Target, the damage-inducible protein from the PVC group: MVVETSRFGKDLERQLRRGRDPRRFAAVMRLLVARQTLPAALRDHALTGPWSGCRDCHVEPDWILIYEVTPTELILHRTGTHSDLF

Starting nanobody, numbered sequentially along the chain: QVQLVESGGGLVQTGGSLRLSCAASGRTSSIKIVGWFRQAPGKEREFVSSISWSGGITFYANSVKGRFTISRDNAKNTVYLQMNSLKAEDTAVYYCAASGSSVFYPGEPEDYEYWGQGTQVTVSS

Here is the predicted structure of the unmutated complex.
Amino acid sequence: MVVETSRFGKDLERQLRRGRDPRRFAAVMRLLVARQTLPAALRDHALTGPWSGCRDCHVEPDWILIYEVTPTELILHRTGTHSDLF
Amino acid sequence: QVQLVESGGGLVQTGGSLRLSCAASGRTSSIKIVGWFRQAPGKEREFVSSISWSGGITFYANSVKGRFTISRDNAKNTVYLQMNSLKAEDTAVYYCAASGSSVFYPGEPEDYEYWGQGTQVTVSS
């Protein structure tokens, strides 16, 4: 099951209004929903500190998705540039 | 659920224009995206254009970019596809589709839960 936080929804809309290609985001989402290993180019890795338990991957070099995987859910927390999120 | 009804199809000469409408009813608050697809005889259904319901963010197939314009009237729960400079290859049944999720936007046909009946567009010389 995919869970989108309210903040994630606003984040995604902002990236699309900036002219980001939604198909790149969709391609990452198809892999995550299928629970497949992400390609190395997406630089998927675990986060620490305030985001402990979450993962970071790069839809594009400066387009980050912060997400969390539980046994039953894929939780989309935030998305945006490094500057937007950190 | 959501019902979608297309209208505005017809016969038009090459270079002409048509405006398609897609009226949404039912639980329209659940809609996140609306897309137009088309299917010519013997071909697979192909993406034409899409619009996000709340933000008005549009996307177009390369084959129609610059000629077609998608728009939305929030007050009428209606999405329009203005088709200009029509060509013979635009001949197809045009379908309106809607989805309650935007994470696969603009999406493939299987990403859309709700479909209209289709409206025929025929472009003749």

All structures and binding outcomes here are computed predictions, not measurements.

## Mutant 1: G107A

Predicted affinity with G107A: reduced. The binder's G107 lies in CDR3 and makes no lasting contact with the target, yet adding a methyl group leaves the complex without a reliable model. Lost contacts cannot explain this. Glycine allows backbone angles that other residues disfavor, and the loop may need that freedom. The starting sequence remains the working design.

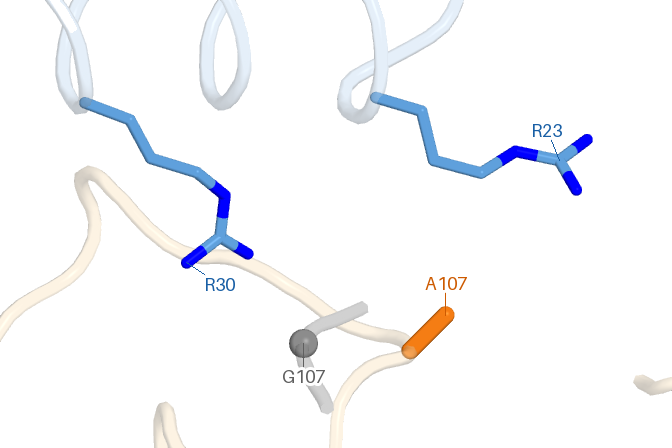
G107A near target R23 and R30, with the old side chain in gray, the new one in orange and target residues in blue. Only one of the repeated predictions is pictured each time, with dashes for its possible hydrogen bonds; a bond that most other predictions lack is treated as absent in the text.

## Mutant 2: P106Y

Following P106Y, the binder is predicted to bind about as strongly as before. Tyrosine at this CDR3 position rests against target P22 and R23, just as proline does. Elsewhere, binder G55 loses its backbone hydrogen bond to target E13, and binder V103 and F104 lose contact with target E4 and R30, respectively. The ring seems to be accommodated at no net benefit, and P106 stays.

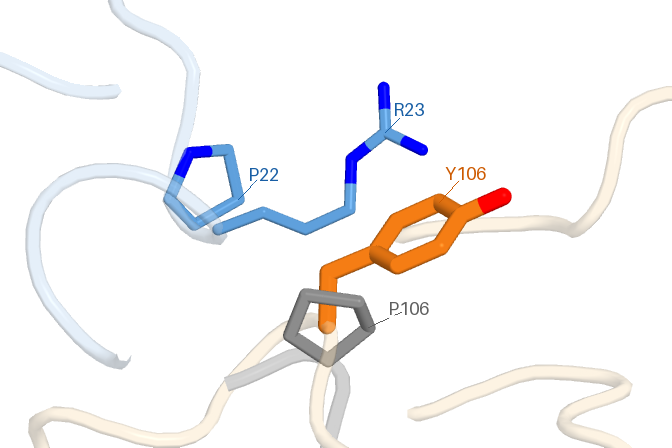
P106Y beside target P22 and R23.

## Mutant 3: I57Y and F59N

The binder bearing I57Y and F59N is expected to hold the target less well than the working design. In CDR2, I57 lies against target L16 and R17, and F59 against target P22 and R23. The mutant cannot be placed with confidence. A bulky tyrosine might crowd the first patch, or a small, polar asparagine might leave the second uncovered. Neither substitution is kept.

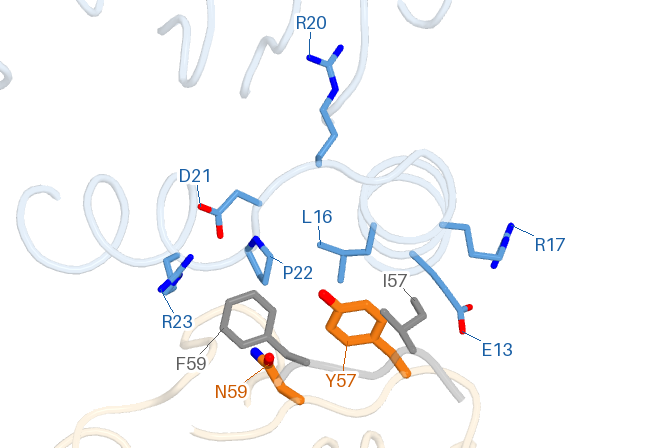
I57Y and F59N among target residues including L16, R17, P22 and R23.

## Mutant 4: F59Y and S101R

Predicted affinity with F59Y and S101R: reduced. The first substitution adds a hydroxyl to the ring covering target P22 and R23. The second puts a long, positive side chain in CDR3, where serine only grazes target E4. Arginine beside glutamate looks attractive, but a salt bridge needs suitable geometry as well as opposite charges. No dependable complex emerges, either change could be responsible, and both are dropped.

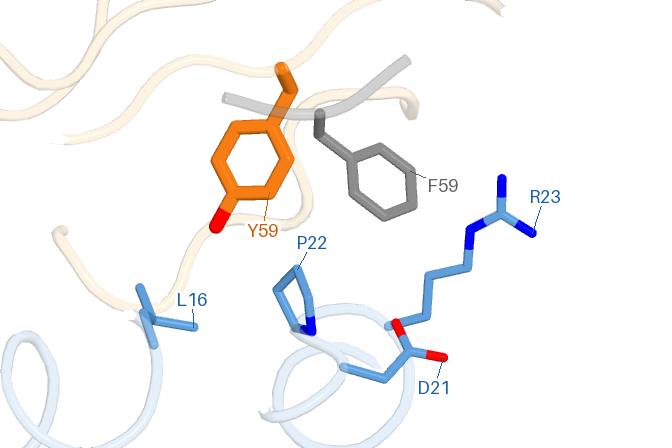
F59Y with target L16, D21, P22 and R23.

## Mutant 5: V103I

Following V103I, the binder is predicted to bind more strongly. Both valine and isoleucine at this CDR3 position contact target E4, on a strand, and M29, on a helix. Isoleucine keeps valine's branching next to the backbone and adds one carbon. Since the partners are unchanged, the gain probably comes from filling the space between them more snugly. I103 enters the working design.

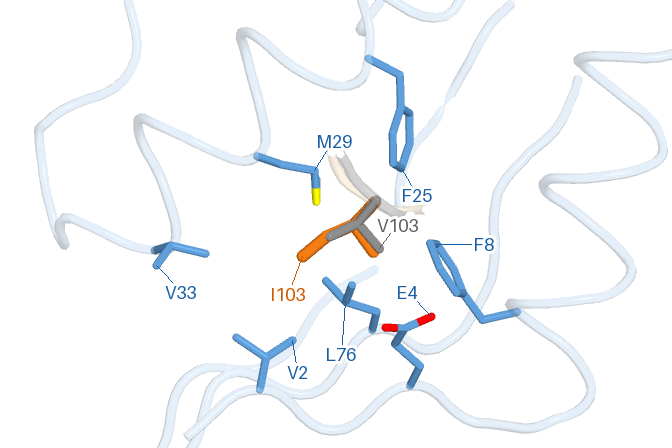
V103I among target residues including E4, F8, F25 and M29.

## Mutant 6: G107S

The binder bearing G107S is expected to hold the target far less well than the working design. As with alanine, replacing a glycine that has no stable target contact leaves the binding arrangement uncertain. A nonpolar and a polar side chain both do poorly, which suggests that the trouble is having any side chain at this point in CDR3. G107 stays.

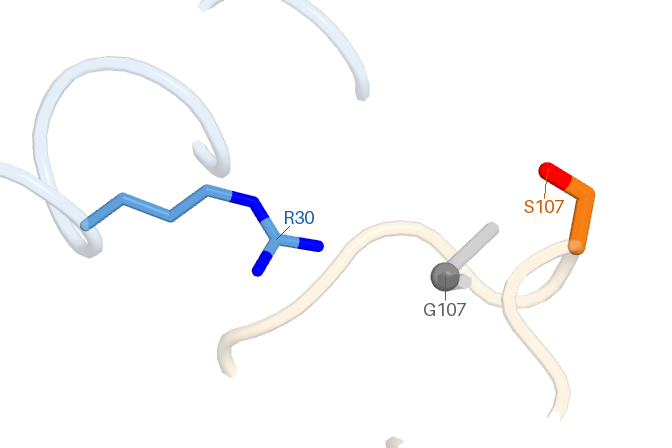
G107S near target R30.

## Mutant 7: S101R and G107S

Predicted affinity with S101R and G107S: sharply reduced. In the working design, binder S101 now hydrogen-bonds to target E4, while G107 still has no regular partner. The mutant gives no trustworthy complex. Because G107S alone causes a large drop, we learn little about arginine, except that it does not rescue the loop. Both substitutions are discarded.

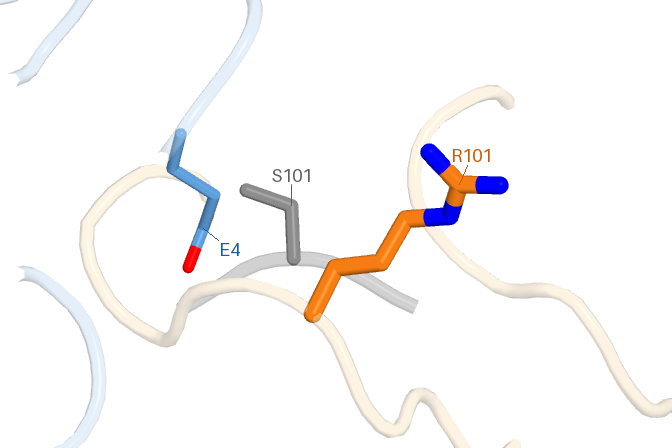
S101R beside target E4.

## Mutant 8: F59Q and I103L

Following F59Q and I103L, the binder is predicted to bind much more weakly. Glutamine replaces the aromatic face over target P22 and R23 with a flexible amide. Leucine has the same size as isoleucine but branches farther out, so it may fit differently against target E4 and M29. With no reliable model and both loops changed, we cannot apportion the loss. The working design is unchanged.

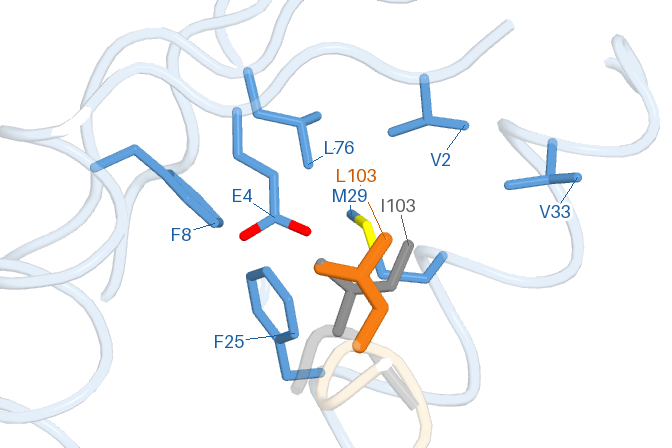
I103L among target residues including E4, F8, F25 and M29.

## Mutant 9: Y105F

The binder bearing Y105F is expected to hold the target better than the working design. Tyrosine at this CDR3 position contacts target P22, whereas phenylalanine contacts both P22 and L16. The only chemical difference is a hydroxyl. Burying one without a hydrogen-bond partner is costly, so its removal plausibly lets the ring settle between these nonpolar residues. F105 is carried forward alongside I103.

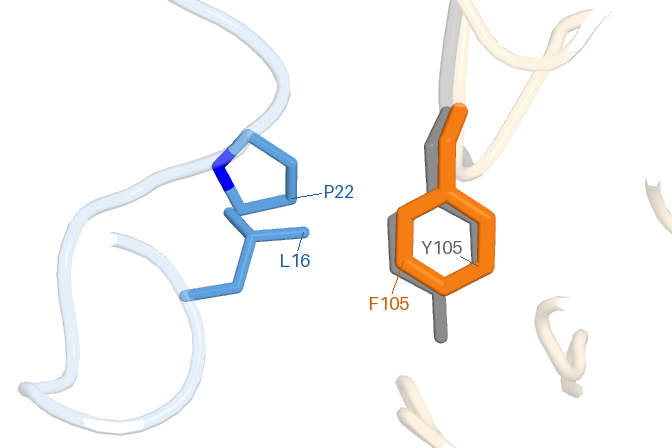
Y105F beside target L16 and P22.

## Mutant 10: F59Y and S102N

Predicted affinity with F59Y and S102N: essentially unaltered. Binder Y59 still covers target P22 but now meets R23 through a hydrogen bond. In CDR3, S102 only brushes target E4, and N102 brushes E4 and L12. Binder I103 also reaches target F8. New contacts evidently need not bring a net gain, and neither substitution is adopted. Tyrosine is tolerated here, which casts some suspicion on S101R in mutant 4.

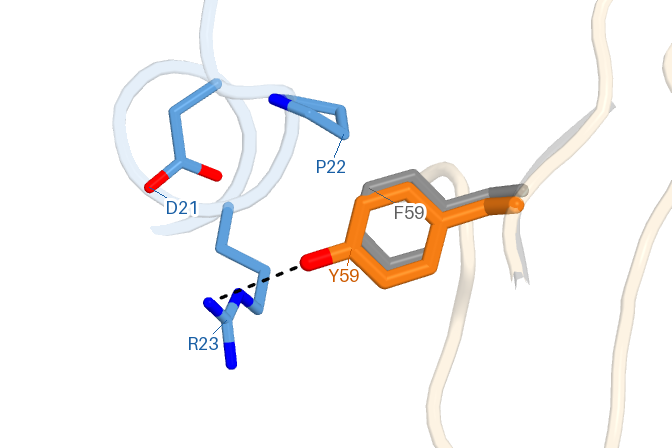
F59Y with target D21, P22 and R23.

## Mutant 11: G56M and I57R

Following G56M and I57R, the binder is predicted to bind much more weakly. In CDR2, G56 has no persistent contact, while M56 lies against target E13. Binder I57 spans target E13, L16 and R17, but R57 keeps only L16 and forms a salt bridge with target E4. Binder I103 meanwhile loses E4. The salt bridge may be poor payment for the disrupted packing, or the loop may need its glycine. Both changes are set aside.

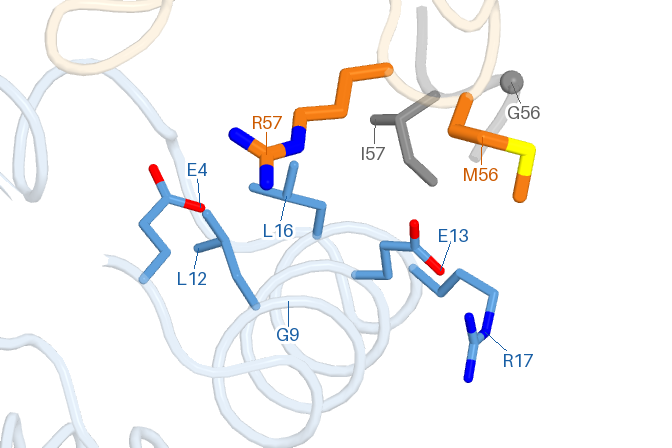
G56M and I57R among target residues including E4, E13, L16 and R17.

## Mutant 12: P106L

The binder bearing P106L is expected to hold the target less well than the working design. Leucine keeps proline's contacts with target P22 and R23 and adds A26, but the surrounding interface shifts. Binder I103 trades target E4 for F8 and F25, and the backbone of binder S102 hydrogen-bonds to E4. Binder F59 loses target R23, and binder F104 loses target M29.

Since tyrosine is tolerated at this position, proline's rigidity is unlikely to be essential. Leucine's particular shape may instead unsettle its neighbors. P106 is retained.

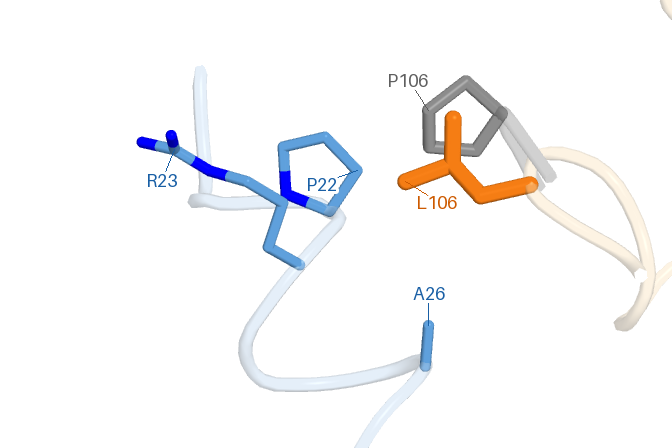
P106L with target P22, R23 and A26.

## Mutant 13: S102T and F105Y

Predicted affinity with S102T and F105Y: reduced. Binder T102 skims target E4 and L12, little more than serine does. Restoring tyrosine at binder position 105 preserves the contact with target P22 but gives up L16. This mirrors mutant 9, making the hydroxyl the likelier cause, although threonine may contribute. The working design keeps S102 and F105.

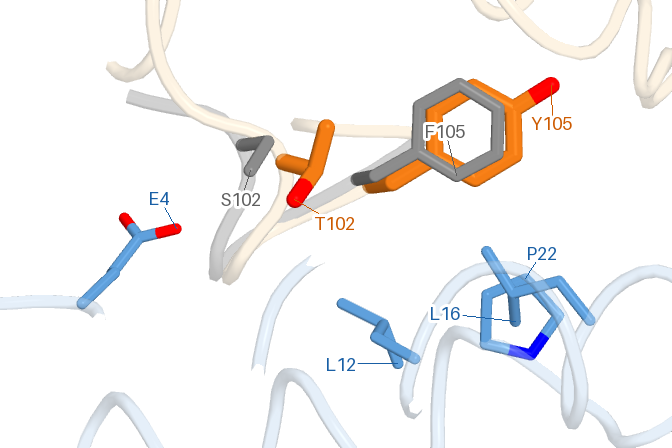
S102T and F105Y with target E4, L12, L16 and P22.

## Mutant 14: S101P and F104Y

Following S101P and F104Y, the binder is predicted to bind much more weakly. In the working design, S101 lightly touches target E4, and F104 lies on the target helix at M29 and R30. The mutant has no convincing placement. Proline could distort the CDR3 backbone, or tyrosine could push a hydroxyl into a nonpolar contact. We cannot separate these possibilities, and neither substitution is kept.

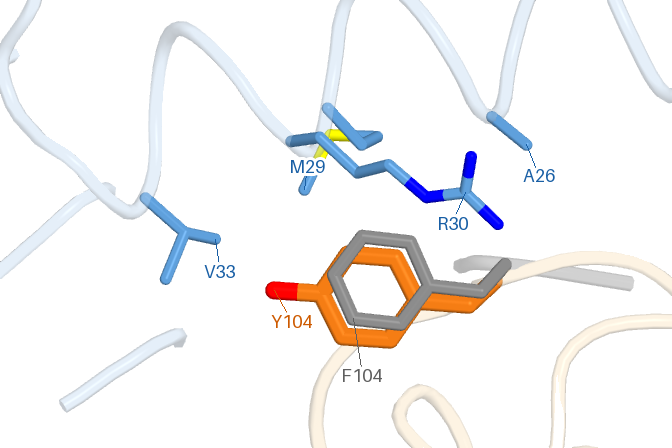
F104Y with target A26, M29, R30 and V33.

## Mutant 15: F104Q

The binder bearing F104Q is expected to hold the target far less well than the working design. This substitution alone is enough to leave the complex poorly defined. Phenylalanine offers a broad, nonpolar face to target M29 and R30, whose side chain has a hydrocarbon stem despite its charged tip. Glutamine is narrower and polar, and probably cannot replace that packing. F104 stays.

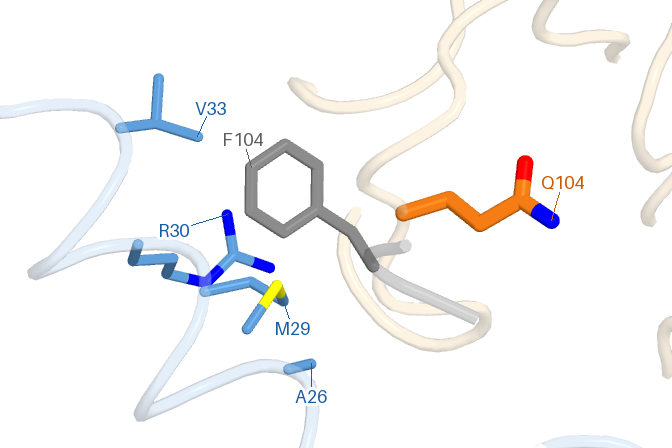
F104Q laid onto the working design's pose, with target A26, M29, R30 and V33.

## Mutant 16: S52F and F59W

Predicted affinity with S52F and F59W: improved. In CDR2, S52 hardly reaches target E13, whereas F52 lies against both E13 and L16. Binder W59 keeps target P22 and R23 as partners and offers them a larger ring system. Binder I103 also gains target F8. More extensive nonpolar packing is a reasonable explanation, but the credit belongs to the pair, since neither is tested alone. Both join the working design.

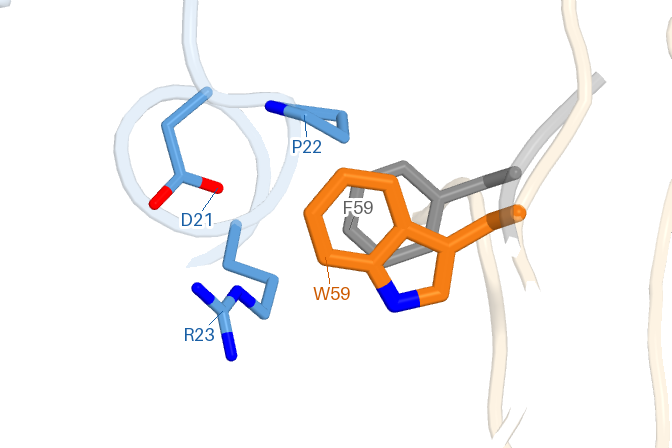
F59W with target D21, P22 and R23.

## What this target wants from a binder

The best design overall carries S52F, F59W, V103I and Y105F. It is predicted to bind far better than the starting nanobody, and its interface is modelled with confidence.

Final sequence: QVQLVESGGGLVQTGGSLRLSCAASGRTSSIKIVGWFRQAPGKEREFVSSIFWSGGITWYANSVKGRFTISRDNAKNTVYLQMNSLKAEDTAVYYCAASGSSIFFPGEPEDYEYWGQGTQVTVSS

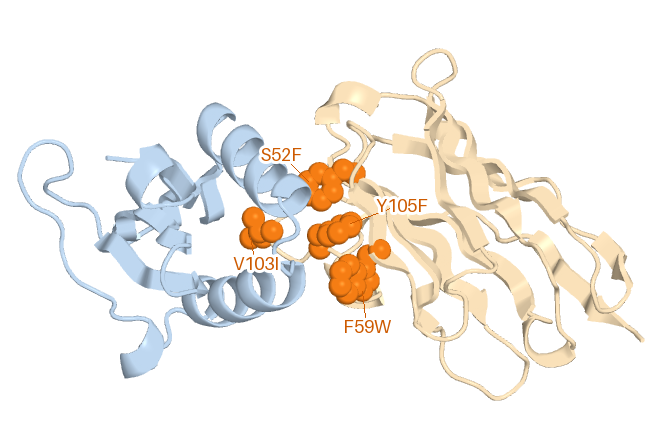
The final complex, with the target in pale blue, the binder in pale orange and side chains that differ from the start as orange spheres.

The predictions favor well-fitted nonpolar side chains across this mostly helical surface. In CDR3, they favor isoleucine at 103 against target E4, F8 and M29, and phenylalanine at 104 against target M29, R30 and V33. At binder position 105, next to target P22, phenylalanine is preferred to tyrosine. Binder P106 covers target P22 and R23, and glycine is favored at the following position, probably for the loop's shape.

In CDR2, the favored combination is F52 against target E13 and L16, I57 against target E13, L16 and R17, and a large aromatic residue at 59 over target P22 and R23. Three polar links accompany this packing: binder S54 hydrogen-bonds to target E13, binder S101 hydrogen-bonds to target E4, and binder D111 forms a salt bridge with target R30. Their individual contributions are untested.

The predictions argue most directly against alanine or serine at binder position 107, glutamine at 104 and leucine at 106. Amides at 59, tyrosine or arginine at 57, and arginine or proline at 101 also fare poorly, though only in double mutants. Although the target presents many charges, the predicted gains all come from substitutions that make the binder's surface more nonpolar or extend its packing.